# Fitting a minibinder to a nucleotidyltransferase surface

How can a small protein cover oily side chains while accommodating the charged groups beside them? Burying a hydrophobic surface is generally favorable, but taking water away from a charge is costly unless a partner replaces it. This site, on a nucleotidyltransferase family protein from Bacteroidota, poses both problems to an 83-residue minibinder.

Target sequence: MQLIENHIEKLNRLCKSHKVDKLYLFGSALRSDFTEKSDIDFLVRFGSIDLSEYFDNYIDFKENLKSLLGREVDLVEEQTLKNPILINSINKSKELIYG

Starting binder: QNFKLTPEEQAIKILFQRFQKRLEQRPKSEIRELLEDFIKFMRSYLDKLGYIVRVEYDEVGNSLIFYLEKDGRLYIYIVRVPQ

A model of the two together, with the target as the first chain:
């Protein structure tokens, strides 16, 4: 995806500074129906983060992704996925971006 | 002395305190989205930790009330919505 490629160095620094272990792209960003108005769907796995800091780290990362890419972002945390149909769909199509 | 928070309980308390501070520092136009993100995150996060979570809006106090139940204990956290 060209948008990710154009910002890859800054995205890598952002991932490192927010303790991201793995970051994946999935959903419409990987399909031919992606537009400039489409949200970008990310699947994230964070490394070790203190419980009390977790939401701040999550929301700061999400907001910085939106700012970096100039787009609305859906940031889904891997550990919170419960729906097996959704999990299977994501796993079949996801693309590793960081980690 | 009579009441000690476990590390988990302490972390949840601090998490709510930090969120309240972040909420107070945000422009009015961003508050609704931030609240929605927090509610979704906390429901997922607390469910993973074994809590049953209920959230109510208190119109009089302009506040969200989080009721967390685990192991027969009830915890209540209040998030005041600016203006």

All structures and binding changes described here are computational predictions, not experimental observations. Each candidate is made from, and compared with, the best design so far, called the parent.

## Q25R

What happens when Gln25, in the binder's first helix, becomes arginine?

Prediction: The candidate ranks higher and becomes the parent. Neither side chain makes steady contact with the target, so the contacts do not explain the benefit of this added positive charge.

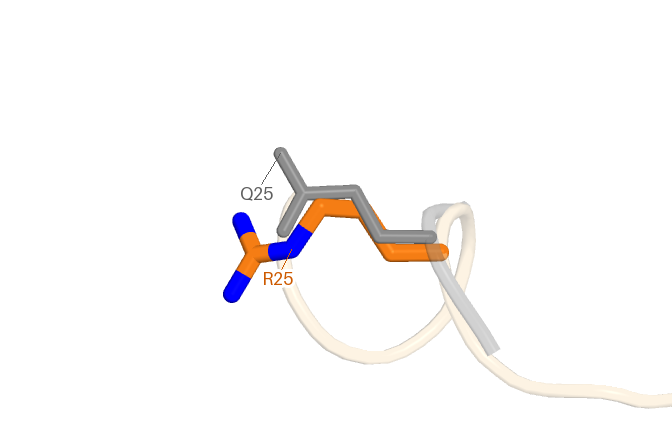
Q25R is shown with the old side chain in gray and the new in orange; target residues, blue in close-ups, are too distant to appear here. These views use one predicted model apiece and draw its polar contacts as dashes; the text counts only contacts that most of the models share.

## Y45M

How does methionine fare in place of Tyr45, in the binder's second helix?

Prediction: A predicted gain follows, and the edit is kept. Tyrosine lies against target Leu51, Tyr54 and Gln79; methionine gives up only Gln79. Binder Phe41 now reaches target Tyr58, binder Leu15 shifts from target Leu51 to Phe55, and binder Ile12 also leaves Leu51. A flexible, nonpolar chain may let its neighbors settle better against the aromatic surface.

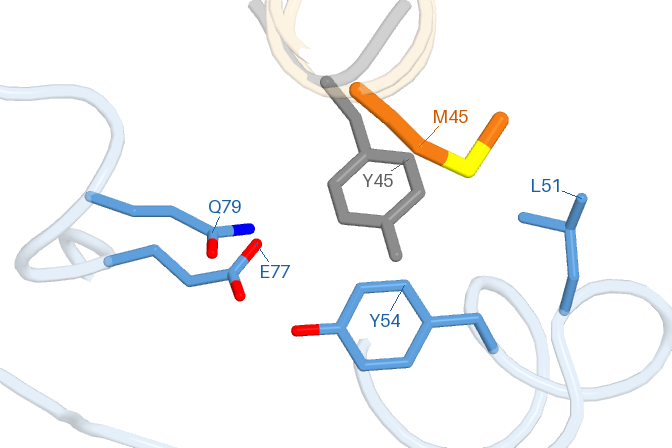
Y45M is shown with target Leu51, Tyr54, Glu77 and Gln79.

## A11Y

What follows when Ala11, in the binder's first helix, becomes tyrosine?

Prediction: The candidate ranks far lower and is dropped. Alanine's methyl group rests against target Leu51 and Ser52. The tyrosine variant cannot be placed reliably, so crowding by its rigid ring is only a plausible explanation.

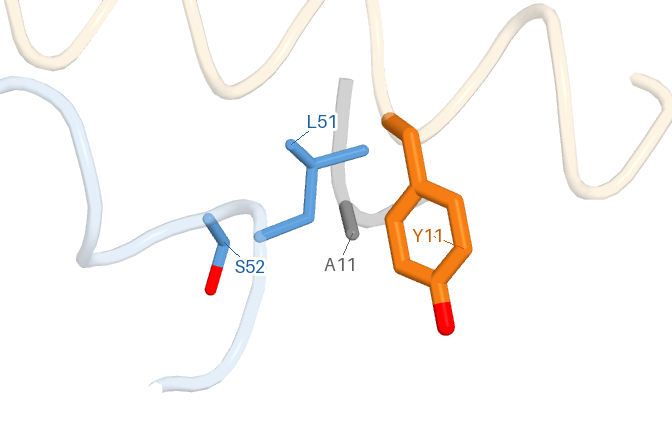
A11Y appears beside target Leu51 and Ser52.

## R22T

How does threonine compare with Arg22, in the binder's first helix?

Prediction: It ranks lower, so arginine stays. Arg22 forms salt bridges with target Asp56 and Asp60 and leans on Ile59, whereas threonine offers a hydrogen bond to Asp56. Nearby packing rearranges, and binder Glu33 gains a salt bridge to target Lys62, but this apparently cannot replace arginine's reach and charge.

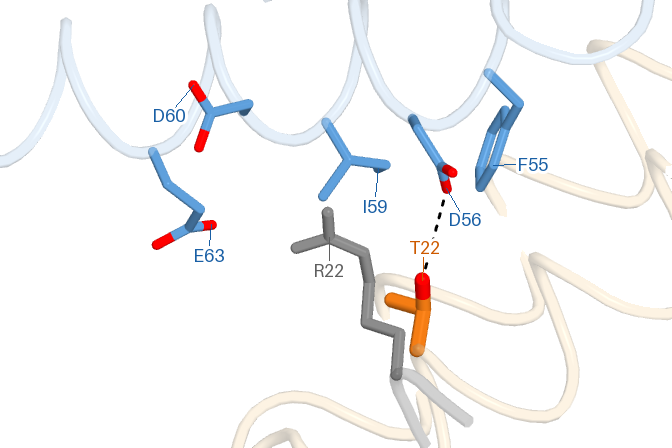
R22T is shown with target Phe55, Asp56, Ile59, Asp60 and Glu63.

## R18A

What is the effect of alanine in place of Arg18, also in the binder's first helix?

Prediction: The predicted loss is large, and the parent stands. Arginine lies along target Asp56 and forms a salt bridge with it; alanine merely grazes Ser52 and Asp56. Among other shifts, binder Phe41 loses target Tyr58 and binder Leu49 loses target Leu51. The charge pair may therefore also steady packing farther away.

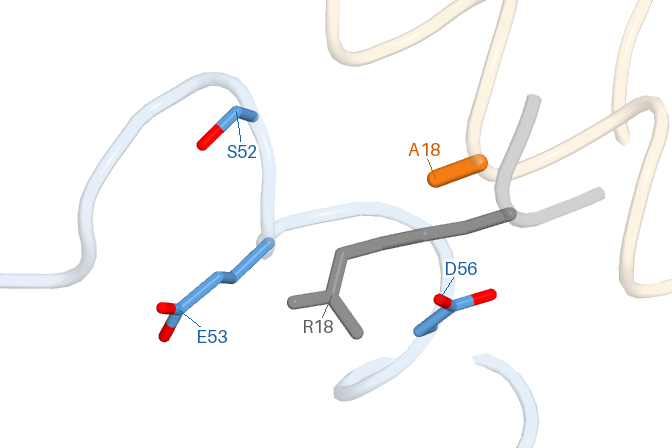
R18A appears with target Ser52, Glu53 and Asp56.

## A11Q

How does the binder respond to glutamine at Ala11?

Prediction: The ranking is essentially unchanged, and alanine is retained. Glutamine touches target Leu51 and Ser52 just as alanine does. The position thus accepts a longer side chain, perhaps because glutamine can bend where tyrosine's ring cannot.

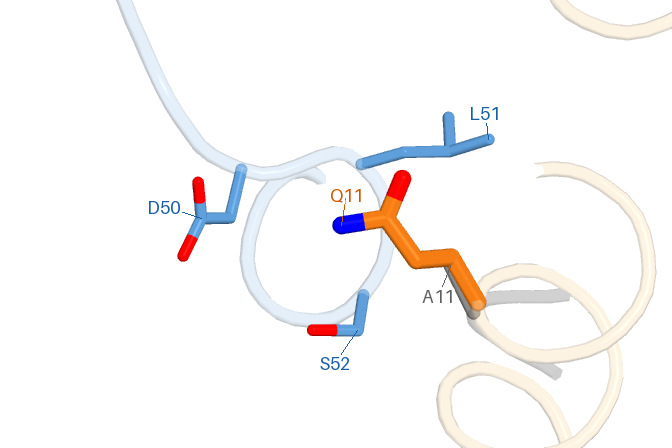
A11Q is shown beside target Asp50, Leu51 and Ser52.

## K48F

What happens when Lys48, in the binder's second helix, becomes phenylalanine?

Prediction: This edit brings a predicted gain and is carried forward. Lysine touches target Gln79 and hydrogen-bonds to it; phenylalanine keeps only the packing. Elsewhere, binder Lys40 gains a salt bridge to target Asp74, and binder Leu15 regains target Leu51. A broad ring against glutamine, together with these adjustments, may outweigh the lost hydrogen bond.

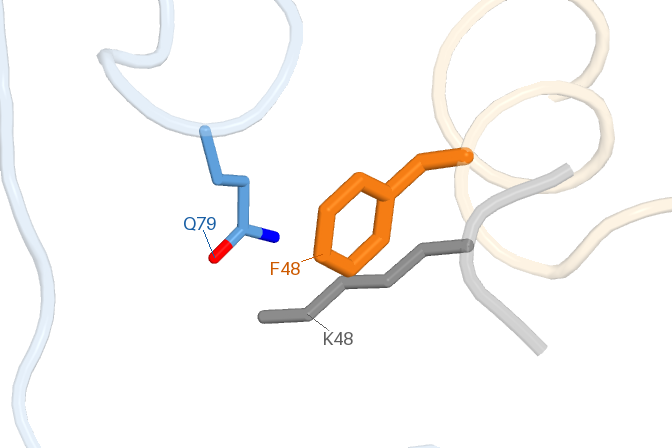
K48F appears next to target Gln79.

## F41M

How does methionine fare in place of Phe41, midway along the binder's second helix?

Prediction: The candidate ranks lower and is set aside. Either side chain meets target Tyr54, Phe55 and Tyr58, and binder Ile12 even gains target Leu51. The contacts alone do not explain the loss, though a flat ring may fit these aromatic neighbors more closely than a flexible chain.

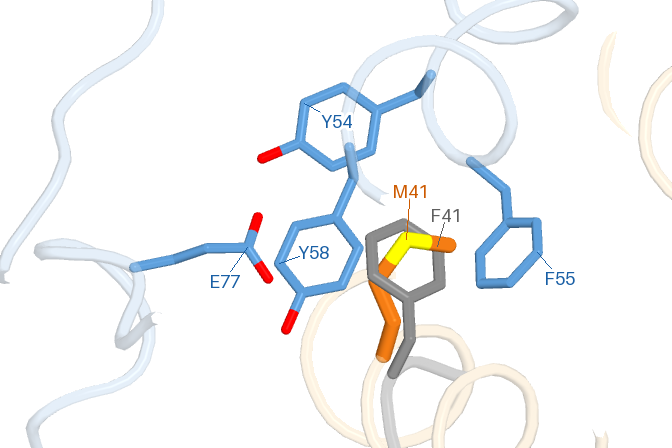
F41M is shown with target Tyr54, Phe55, Tyr58 and Glu77.

## A11G/R22L

What results from pairing glycine at Ala11 with leucine at Arg22 in the binder's first helix?

Prediction: Together they cause a large predicted loss, and neither is kept. Glycine scarcely reaches target Leu51 and Ser52, where alanine rested, and it generally destabilizes helices. Leucine gives up the salt bridges to target Asp56 and Asp60 and only brushes Phe55, Asp56 and Ile59. Either edit could hurt, and their shares cannot be separated.

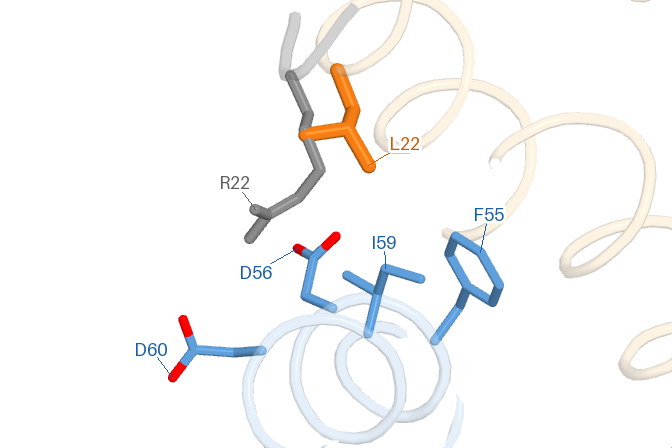
The R22L edit appears with target Phe55, Asp56, Ile59 and Asp60.

## L15H/F38I

What if binder Leu15, in the first helix, becomes histidine while Phe38, in the second, becomes isoleucine?

Prediction: The pair ranks far below the parent and is discarded. Leu15 nestles against target Leu51, Ser52 and Phe55. Histidine touches Ser52 and Phe55 and hydrogen-bonds to the backbone of Leu51 and Phe55. Binder position 38 still meets target Phe55, but binder Leu34 no longer does. Burying a polar ring or shrinking an aromatic side chain could each be costly; this candidate isolates neither.

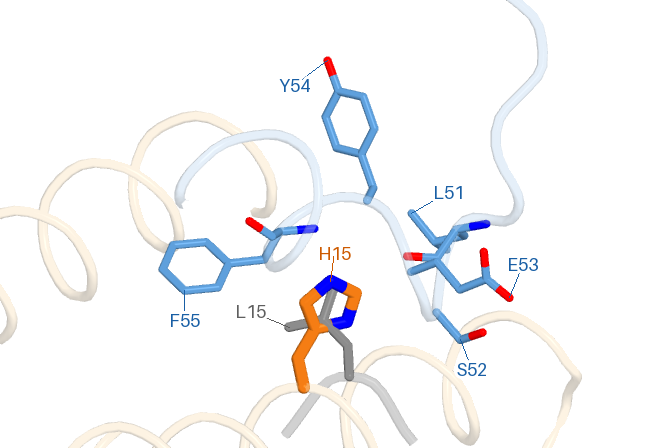
The L15H edit is shown with target Leu51, Ser52, Glu53, Tyr54 and Phe55.

## L46M/Y75L

What if binder Leu46, in the second helix, becomes methionine while Tyr75, in the third strand, becomes leucine?

Prediction: The candidate ranks higher, and both edits enter the parent. Leu46 has no steady target contact, and methionine only skims target Leu51. Binder position 75 makes no lasting contact before or after, while binder Ile12 regains target Leu51. A subtle repacking of the binder is possible, but neither edit can be credited alone.

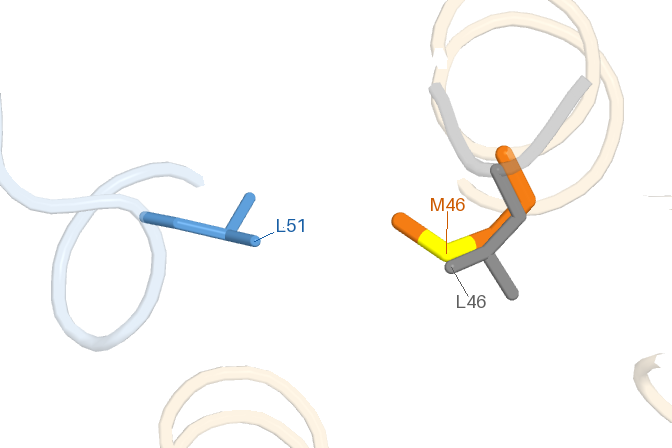
The L46M edit appears near target Leu51.

## F41D

How does aspartate compare with the binder's Phe41?

Prediction: It ranks far lower, leaving phenylalanine in place. The parent's ring sits among target Tyr54, Phe55 and Tyr58, while the variant yields no dependable bound arrangement. A short, charged group probably suits this aromatic patch poorly, consistent with the milder loss for nonpolar methionine.

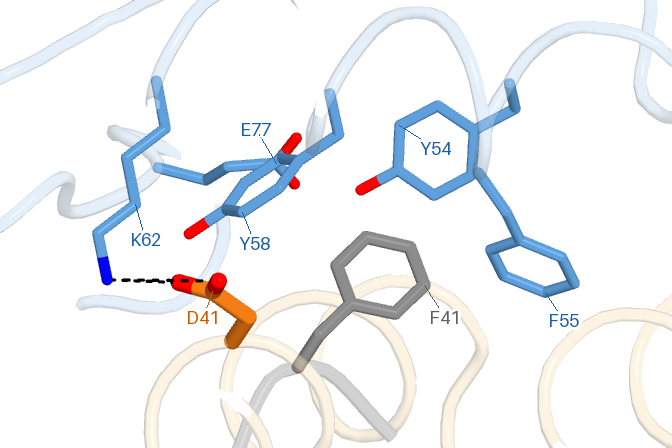
F41D is shown with target Tyr54, Phe55, Tyr58, Lys62 and Glu77.

## I14L

What follows when Ile14, in the binder's first helix, becomes leucine?

Prediction: The candidate is about level with the parent, which stays. Both isomers rest on target Ser52, suggesting that this contact is insensitive to where the side chain branches.

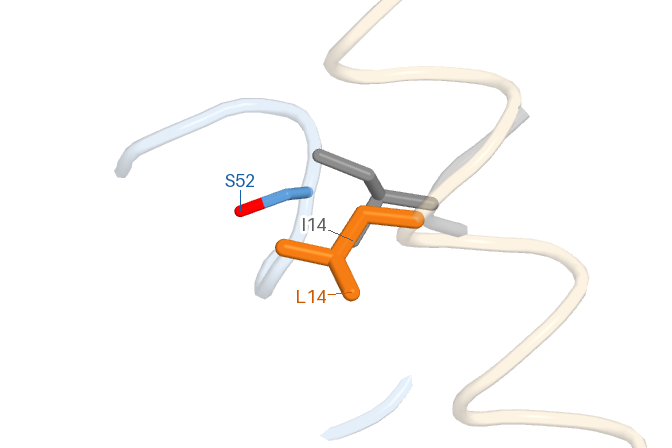
I14L appears beside target Ser52.

## F19M

What is the effect of methionine in place of Phe19, in the binder's first helix?

Prediction: No appreciable change results, and the edit is not kept. Methionine preserves the contact with target Phe55. Unlike binder position 41, this position seems served equally well by a ring or a flexible nonpolar chain.

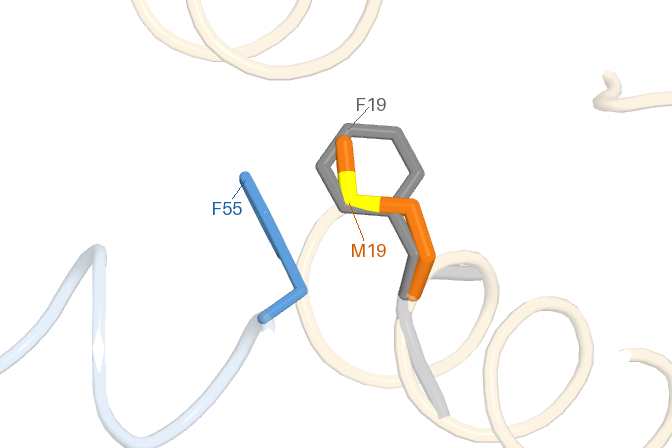
F19M is shown next to target Phe55.

## D37W

How does tryptophan fare in place of Asp37, in the binder's second helix?

Prediction: A large predicted loss rules it out. Aspartate touches target Ile59 and forms a salt bridge with Lys62. Tryptophan instead lies against target Phe55 and Tyr58, hydrogen-bonding to the latter. Binder Glu33 also loses its salt bridge to target Lys66, and binder Leu15 and Leu34 lose target Ser52 and Ile59, respectively. The bulky ring appears to make its contacts at the expense of the wider fit.

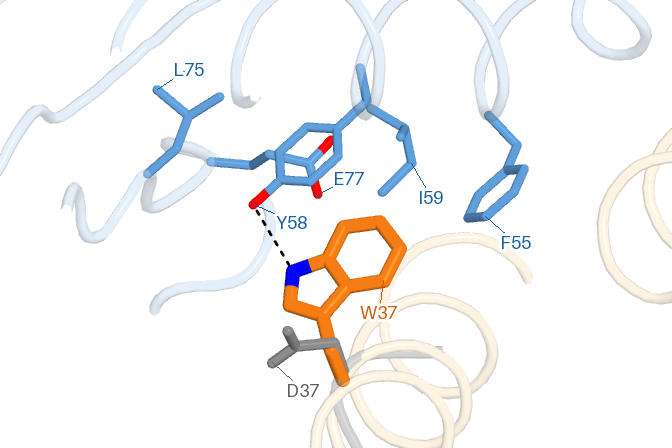
D37W is shown with the old binder laid onto the new pose, alongside target Phe55, Tyr58, Ile59, Leu75 and Glu77.

## I14E/F48Y

What results from combining glutamate at binder Ile14 with tyrosine at binder Phe48?

Prediction: The ranking holds roughly steady, so the parent remains. Glutamate keeps the contact with target Ser52, while tyrosine keeps target Gln79 and adds Thr80. Binder Arg18 also reaches target Glu53. Both edits may simply be tolerated, although opposing effects could cancel.

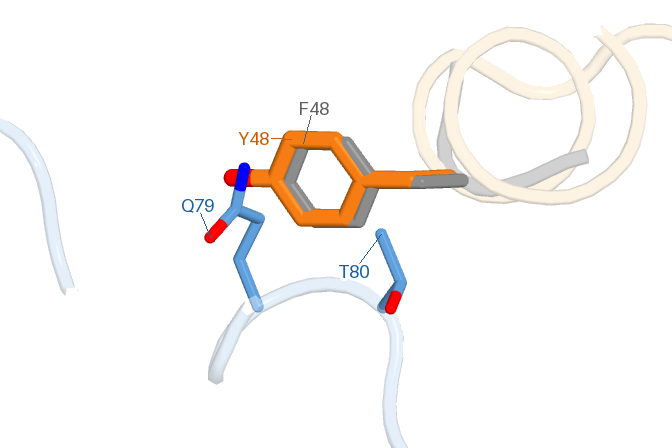
The F48Y edit appears with target Gln79 and Thr80.

## L15F

What happens when the binder's Leu15 becomes phenylalanine?

Prediction: This candidate ranks far lower and is not adopted. Leucine spans target Leu51, Ser52 and Phe55, but phenylalanine retains only Phe55. A new contact between binder Phe41 and target Glu77 does not make up the difference. Since both side chains are hydrophobic, leucine's size and shape probably matter here.

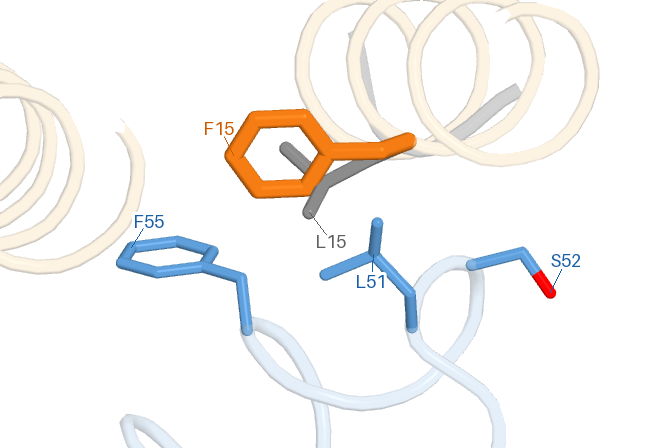
L15F is shown with target Leu51, Ser52 and Phe55.

## The resulting design

The best design combines Q25R/Y45M/L46M/K48F/Y75L. It ranks far higher than the start, and its interface is predicted with confidence.

Final binder: QNFKLTPEEQAIKILFQRFQKRLERRPKSEIRELLEDFIKFMRSMMDFLGYIVRVEYDEVGNSLIFYLEKDGRLLIYIVRVPQ

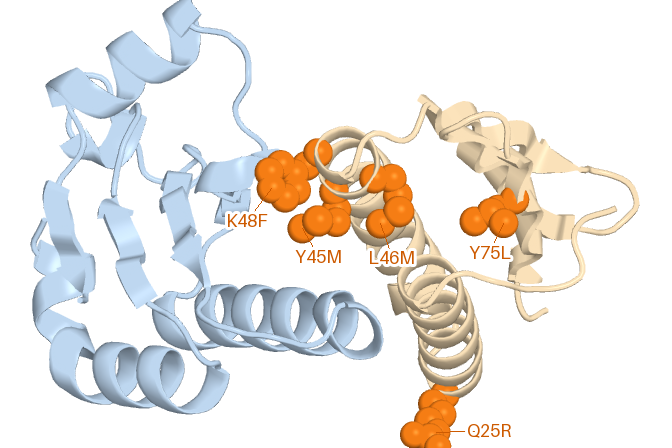
The whole final complex is shown with the target in pale blue, the binder in pale orange and the side chains that differ from the start as orange spheres.

## What this target wants from a binder

The predictions favor a closely fitted hydrophobic center. Binder position 41 prefers phenylalanine against target Tyr54, Phe55 and Tyr58, and position 15 prefers leucine against target Leu51, Ser52 and Phe55. Binder Phe19, Leu34 and Phe38 further surround target Phe55, with methionine acceptable at 19. Along the binder's second helix, methionine is favored over tyrosine at 45, and phenylalanine over lysine at 48.

Around that center, the predictions favor complementary charges. Binder Arg18 and Arg22 supply long, positive side chains for target Asp56, with Arg22 also reaching Asp60, while binder Asp37 pairs with target Lys62. Binder Arg26, Glu33, Lys40 and Asp47 form modelled salt bridges with target Glu63, Lys66, Asp74 and Lys82, respectively, though no edit tests them directly. Q25R and the L46M/Y75L pair are favored despite little or no direct contact, and binder position 14 appears permissive.

The changes to avoid in the binder, by these predictions, are shortening Arg18 or Arg22, replacing the ring at 41 with a flexible or charged chain, and placing bulky aromatics at 11, 15 or 37.